Mutating a nanobody against OR486

The target is OR486, a synthetic construct.

Target sequence: MPSEEEEKRRAKQVAKEKILEQNPSSKVQVRRVQKQGNTIRVELEITENGKKTNITVEVEKQGNTFTVKRITETVGSLEHHHHHH

Starting nanobody, numbered sequentially: QVKLEESGGGSVQAGGSLRLSCAASGHTSGILVRGWFRQVPGKEREGVARIIVRTGSIWYADSVRDRFTISQDNAKNTVYLQMNSLKLEDTAIYYCTLLANDIDDDDLTVEVWGQGTQVTVSS

Co-folded model of the target and the binder:
Amino acid sequence: MPSEEEEKRRAKQVAKEKILEQNPSSKVQVRRVQKQGNTIRVELEITENGKKTNITVEVEKQGNTFTVKRITETVGSLEHHHHHH
Amino acid sequence: QVKLEESGGGSVQAGGSLRLSCAASGHTSGILVRGWFRQVPGKEREGVARIIVRTGSIWYADSVRDRFTISQDNAKNTVYLQMNSLKLEDTAIYYCTLLANDIDDDDLTVEVWGQGTQVTVSS
């Protein structure tokens, strides 16, 4: 059984990989990870050509499977929901 | 901390094939993505192909889809780009790249680029 730290590590990896799939020229950095039940929210900062964008990736844990369920782009203090899957 | 060594470039007639290789050495744990970019002098670099190391998920630029194939051999820490049906417009400097977690902090990532290898396609 994975610890909470291992679950967060797995969610970070899945989130980074998903974003890099969609943004092949970008770099990513993790800003925050929050777990709530089986949902792990990974906040990423994406950098491309010096421009930074904040994205929240919602990862759902089902057993040992970690799946991206939602990607939300944050613009200033507002969030925009982008459904993916 | 990760070093990339590219090989396999050169000159070929249109319609021919080349295979590029990129070996990674040093601290290779934590690699997330490996891939290839290319650059025509005077133009911006463009992505060619990328592979997510853990899942094998692959992306290709539209201009190379169905002609180029990226693959990986994780035992050798090496990625390959098989380039078939080469066209004049494929002439460029090809760079292998990777993105990896930082050794000490997997919240941070490090981007590494090879020195580049010339591919020249002639008629």
């Amino acid at each position: 059984m994975p610890s909470e730290e291992e679950e967060k590590r797995r969610a970070k990896q899945v989130a980074k990989e998903k974003i890099l799939e969609q943004n092949p020229s970008s770099k990513v950095q993790v800003r925050r990870v929050q777990k709530q039940g089986n949902t792990i929210r990974v906040e990423l900062e994406i950098t491309e050509n010096g421009k930074k964008t904040n994205i929240t990736v919602e990862v759902e844990k089902q057993g040992n499977t970690f799946t991206v369920k939602r990607i939300t782009e944050t613009v200033g203090s507002l969030e925009h929901h982008h459904h993916h899957h | 901390q990760v070093k990339l060594e590219e090989s396999g470039g050169g000159s070929v007639q249109a319609g021919g094939s080349l295979r590029l290789s990129c070996a990674a050495s040093g601290h290779t744990s934590g690699i997330l993505v490996r891939g290839w970019f290319r650059q025509v002098p005077g133009k911006e670099r463009e992505g060619v192909a990328r592979i997510i190391v853990r899942t094998g998920s692959i992306w290709y630029a539209d201009s190379v889809r169905d002609r180029f194939t990226i693959s990986q051999d994780n035992a050798k820490n090496t990625v390959y780009l098989q380039m078939n049906s080469l066209k004049l417009e494929d002439t460029a400097i090809y760079y292998c790249t990777l993105l990896a977690n930082d050794i000490d902090d997997d919240d941070l990532t490090v981007e590494v680029w090879g020195q580049g290898t010339q591919v020249t396609v002639s008629s």

All structures and outcomes here are computed predictions, not laboratory measurements.

1. The first candidate makes R50V and R54S in the nanobody's CDR2. R50 rests on target P24, and R54 forms a salt bridge with target E17. Is this a poorer binder than the start? Prediction: Yes, far poorer. It cannot be placed reliably on the target. Losing the charge pair may contribute, but the two effects cannot be separated. The start remains the working design.

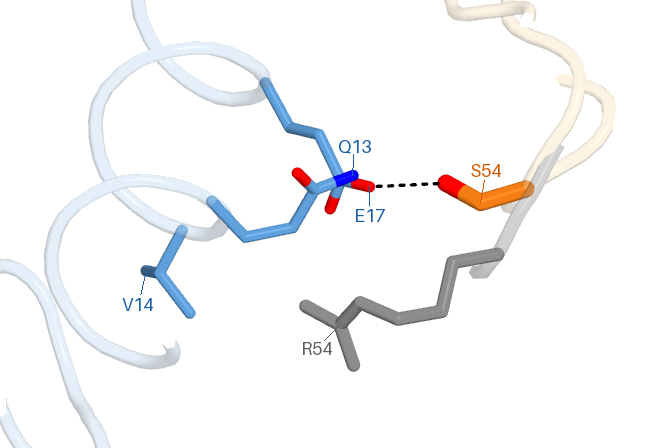
R54S near target Q13, V14 and E17, with the old side chain gray, the new one orange and target residues blue. Each close-up shows one of several predicted models, with close polar atoms joined by dashes; some don't hold up in repeat predictions, and the text doesn't count them.

2. In CDR3, D107 pairs with target K12 and bonds to the V30 backbone, while T109 hydrogen-bonds to the backbone of target V28. Is binding better after D107W and T109I, or not? Prediction: It is worse. No dependable pose emerges. Both mutations remove polar groups that had partners, a plausible cost.

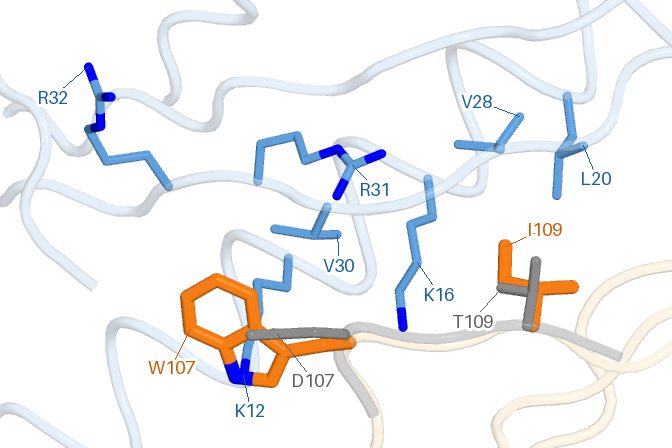
D107W and T109I near target K12, K16, V28 and V30.

3. CDR3's D106 and D107 both form salt bridges with target K12. Do D106E and D107L hurt or help binding? Prediction: They hurt. E106 keeps its bridge, while L107 holds on to target V30 but loses K12. That loss, or the longer acid at 106, may be responsible.

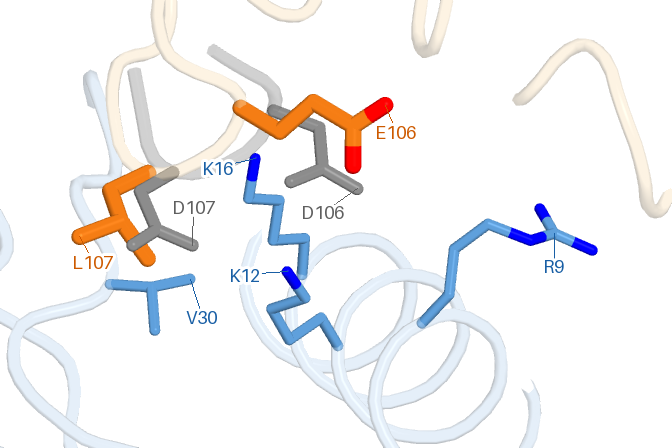
D106E and D107L near target R9, K12, K16 and V30.

4. R50 lies against target P24, and CDR3's E111 only grazes target K27. How do R50T and E111W affect recognition? Prediction: Recognition improves. T50 still meets P24, while W111 covers target S25 and S26 and hydrogen-bonds to the S26 backbone. Binder I52 also reaches target L20. A closer fit around the target loop may explain the gain, and both mutations enter the working design.

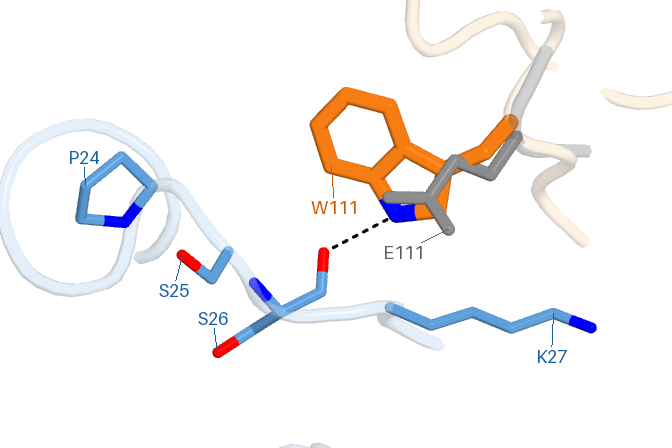
E111W near target P24, S25, S26 and K27.

5. CDR1's L32 touches K16 and L20 on the target helix, and W111 lies over target S25 and S26. Is the L32S, W111Q candidate a poorer binder than the working design? Prediction: Yes, much poorer. Its position is uncertain, but swapping two hydrophobic side chains for smaller polar ones probably removes useful packing.

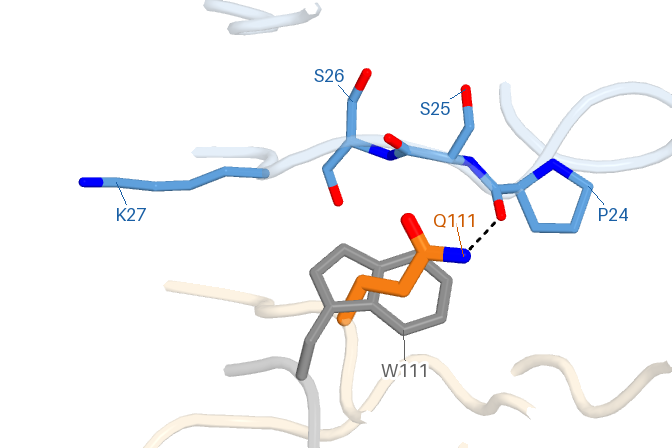
W111Q beside target residues P24 to K27.

6. CDR2's W59 sits on target P24, and CDR3's N101 hydrogen-bonds to target K16. Is binding better after W59Y and N101S? Prediction: No, far worse. Both new residues keep those partners, although binder T50 loses P24. The smaller ring may enclose the proline less well, but the contacts hardly explain so large a drop.

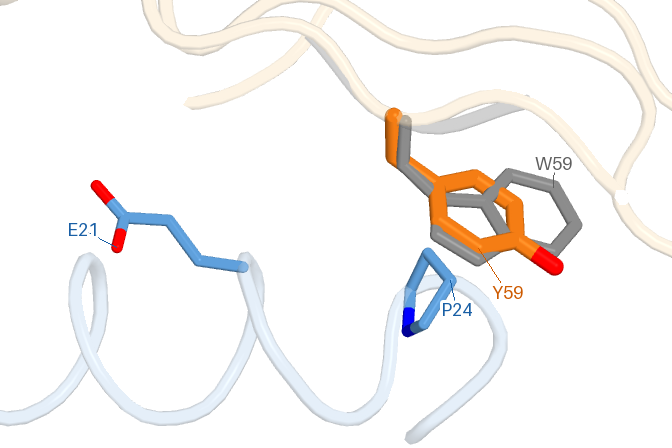
W59Y near target E21 and P24.

7. D107 engages target K12 and V30, and its CDR3 neighbour L108 leans on target Q29. Do D107Y and L108I hurt or help binding? Prediction: They help. Y107 gives up the salt bridge but keeps the V30 backbone bond, and lies against target K12, V30 and H82 to H84. I108 touches H82, and binder D106 adds packing with K12. Broader packing may outweigh the lost charge, though the histidines belong to the target's tag and deserve caution. Both mutations are carried forward.

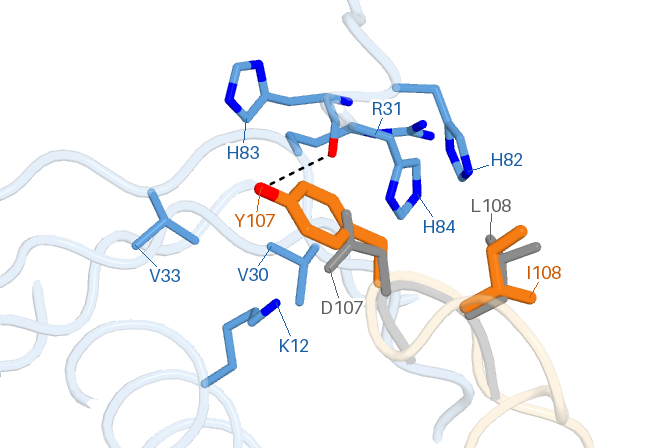
D107Y and L108I near target K12, V30, R31 and H82 to H84.

8. CDR2's S57 touches target E21, while D106 forms a salt bridge with target K12 and a backbone hydrogen bond to target K16. What do S57Y and D106L do to recognition? Prediction: It suffers greatly. Y57 still meets E21, but L106 merely brushes K16. Leucine cannot pair with the lysine's charge, which is the likelier cause.

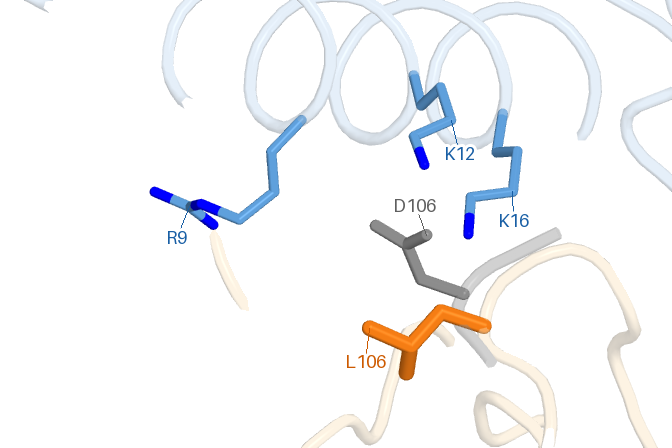
D106L near target R9, K12 and K16.

9. CDR2's I52 nestles against target E17, L20 and E21, and Y107 against target K12, V30 and the tag. Do I52H and Y107F make a poorer binder? Prediction: Yes, a far poorer one. With no trustworthy pose, the cause is open: a polar ring may suit the helix badly, or the tyrosine hydroxyl may matter.

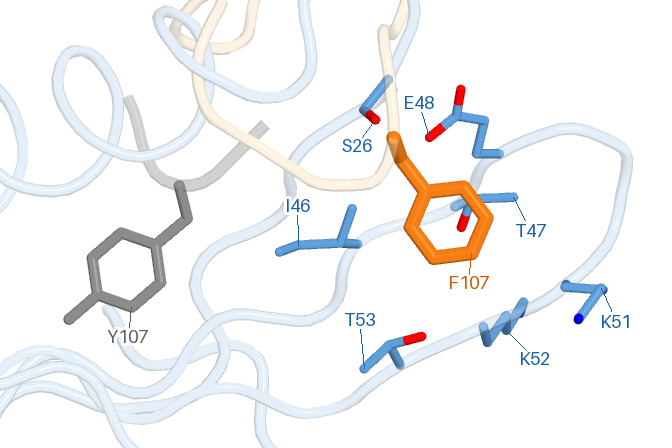
Y107F, with the candidate laid onto the earlier design's pose, and target residues including S26, I46, E48 and K52.

10. In CDR3, L99 contacts target L20, and W111 contacts target S25 and S26. Is binding better after L99F and W111F, or not? Prediction: It is much worse. F99 reaches target L20, P24 and S26, but F111 loses the hydrogen bond and only skims P24. Binder L32 and I52 lose L20, and S57 loses target E21. The bulk at 99 may push its neighbours off the helix.

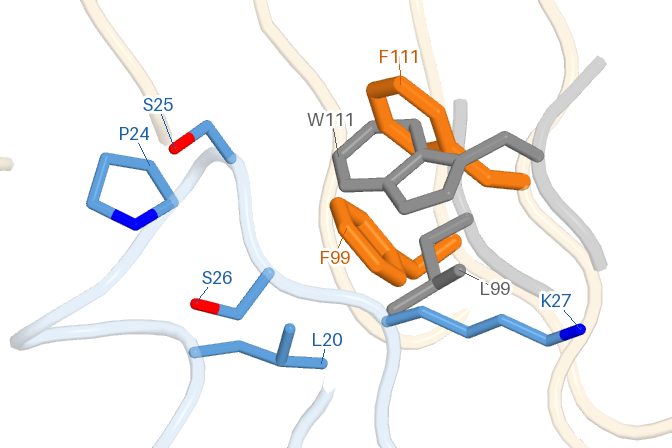
L99F and W111F near target L20 and P24 to K27.

11. CDR1's V33 rests on target L20, and T50 on target P24. Do V33I and T50N hurt or help binding? Prediction: They hurt badly. No convincing complex appears. Both replacements are a little larger, so these sites may have little spare room.

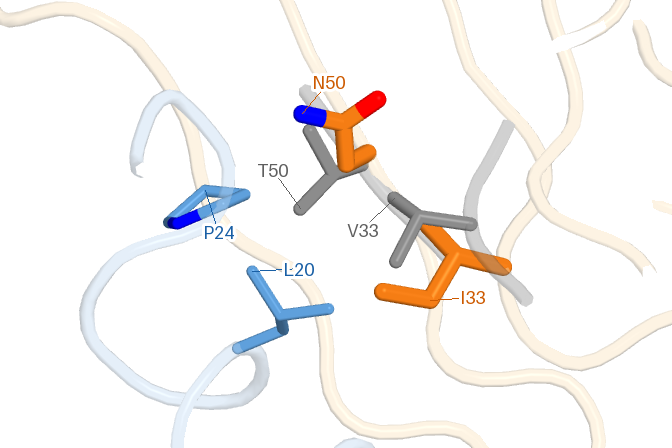
V33I and T50N near target L20 and P24.

12. L32 touches target K16 and L20, and D106 holds target K12 and K16. How does recognition respond to L32M and D106Q? Prediction: It suffers. The pose shifts, putting M32 on target Q13, K16 and E17. Q106 takes over the backbone bond to target V30 from Y107, which also loses K12. Binder D105 now meets both lysines, apparently without making up for the lost arrangement.

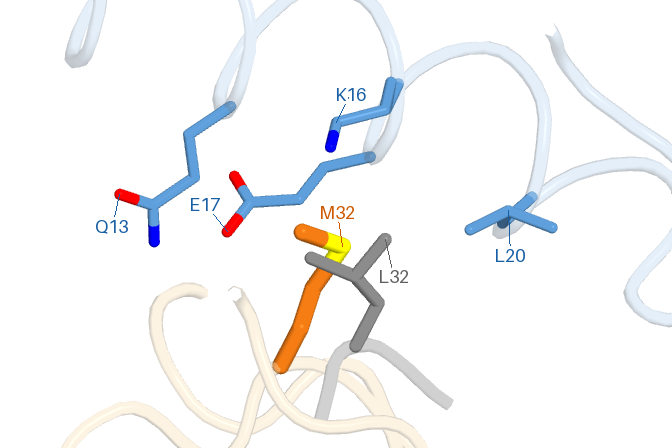
L32M near target Q13, K16, E17 and L20.

13. N101 hydrogen-bonds to target K16, and W111 covers target S25 and S26. Is the N101S, W111E candidate a poorer binder? Prediction: No, a better one. S101 keeps the bond, and the restored E111 now forms a salt bridge with target K27. Binder I108 gains a backbone bond to K16, Y107 reaches target R31, and L32 reaches target Q13. These gains may outweigh L32 and I52 leaving target L20, and S57 leaving target E21. Both mutations join the working design. In hindsight, R50T may have driven candidate 4 and W59Y candidate 6, though the backgrounds differ.

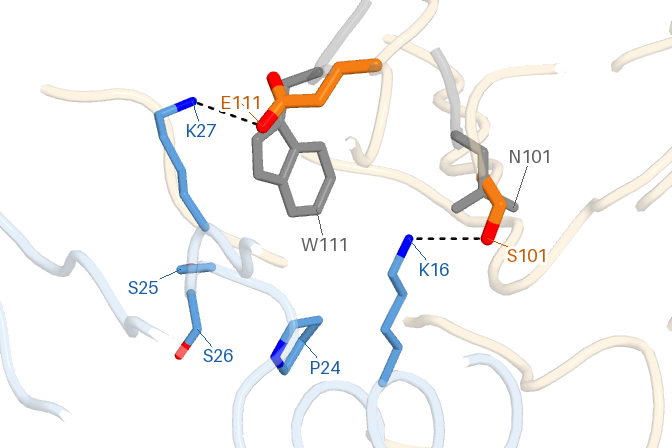
N101S and W111E near target K16 and P24 to K27.

14. L32 now lies on target Q13 and K16, and E111 pairs with target K27. Is binding better after L32W and E111Q? Prediction: No, far worse. The binding arrangement is unresolved. Tryptophan may crowd the helix, and neutral glutamine cannot keep the salt bridge.

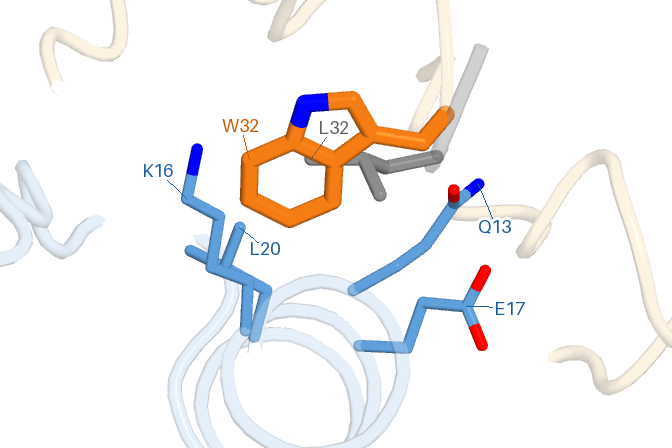
L32W near target Q13, K16, E17 and L20.

15. S101 bonds to target K16, and Y107 lies across target K12, V30 and R31. Do S101D and Y107D hurt or help binding? Prediction: They hurt greatly. D101 and D107 form salt bridges with K16 and K12 respectively, yet the R31 contact disappears, along with binder I108's bond to K16 and D106's packing on K12. Added charge pairs seem a poor substitute for a close fit here.

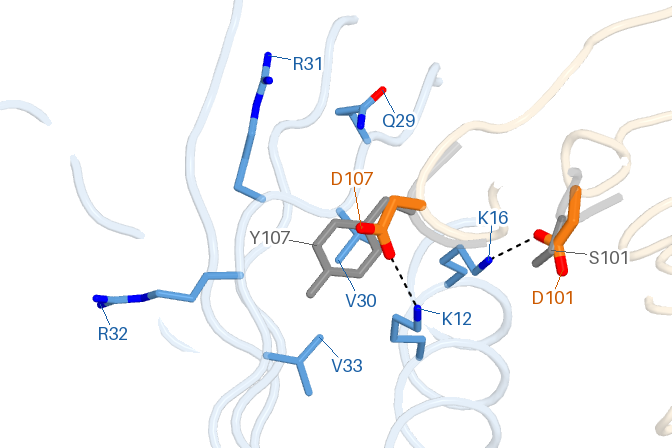
S101D and Y107D near target K12, K16, Q29, V30 and R31.

16. S57 scarcely reaches target E21, while Y107 sits between target K12 and the strand bearing V30 and R31. What is the effect of S57R and Y107K on recognition? Prediction: It suffers severely. There is no reliable pose to inspect, but a lysine between two positive target residues could be repelled, and the arginine may not fit.

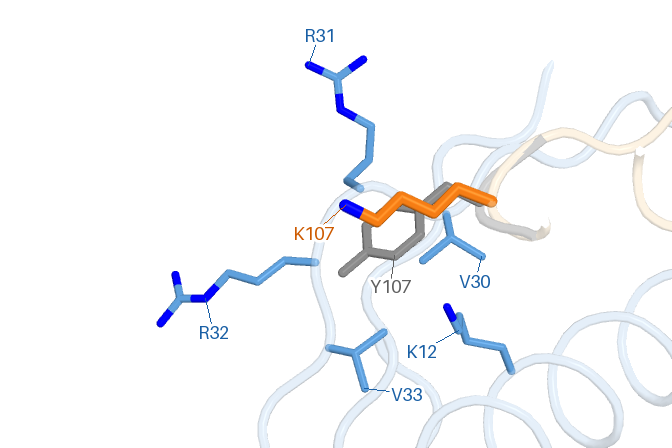
Y107K near target K12 and V30 to V33.

17. L32 contacts target Q13 and K16, and D106 bridges to target K12 while its backbone bonds to K16. Do L32F and D106T give a poorer binder? Prediction: Yes, much poorer. F32 adds target L20, but binder V33 loses it. T106 makes just a hydrogen bond to K12, and the backbone bonds from binder 106 and 108 to K16 vanish. A looser hold on the lysines is a likely cause.

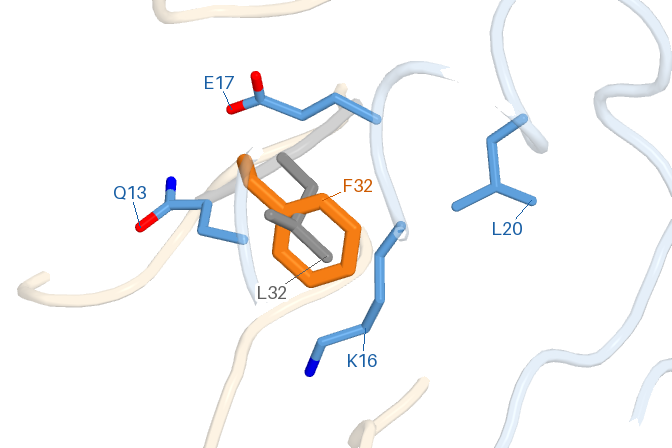
L32F near target Q13, K16, E17 and L20.

18. Y107 spans target K12, V30 and R31, and I108's backbone bonds to target K16. Do Y107M and I108V hurt or help binding? Prediction: They hurt a great deal. M107 keeps V30 and R31 and adds a backbone bond to target Q29, but loses K12, while V108 hardly reaches the target. The smaller pair may brace CDR3 less well between helix and strand.

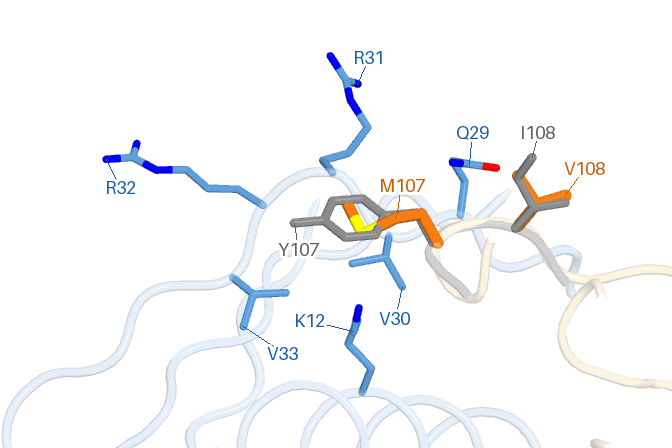
Y107M and I108V near target K12 and Q29 to V33.

Candidate 13 is the best design overall and is predicted to bind far better than the start. It carries R50T, N101S, D107Y and L108I, with position 111 back at glutamate.

Final sequence: QVKLEESGGGSVQAGGSLRLSCAASGHTSGILVRGWFRQVPGKEREGVATIIVRTGSIWYADSVRDRFTISQDNAKNTVYLQMNSLKLEDTAIYYCTLLASDIDDDYITVEVWGQGTQVTVSS

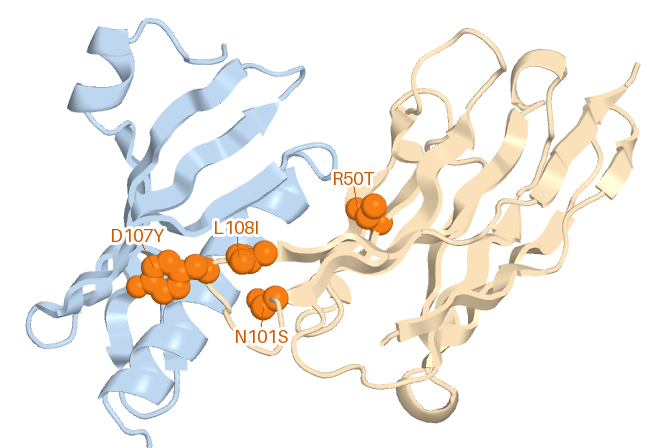
The final complex, with the target pale blue, the binder pale orange and side chains that differ from the start as orange spheres.

What does this target want from a binder? Since the mutations come in pairs, preferences at single positions are inferences. The predictions favor a CDR3 that satisfies the target's lysines: aspartate at 106 for K12, glutamate at 111 for K27, and hydrogen bonds to K16 from S101, T109 and the backbone at 106 and 108. They favor tyrosine at 107 together with isoleucine at 108, with Y107 and T109 bonding to the target strand's backbone at V30 and V28.

Along the target helix, they favor moderately sized aliphatic side chains, binder L32, V33, I52 and L99, with R54 paired to target E17. At the target loop, binder T50 and W59 cover P24, and framework F37 meets S25.

The predictions disfavor candidates that remove the acid at 106, enlarge 32, 33 or 99, shrink W59 or replace Y107, even when the change looks conservative or brings a new salt bridge.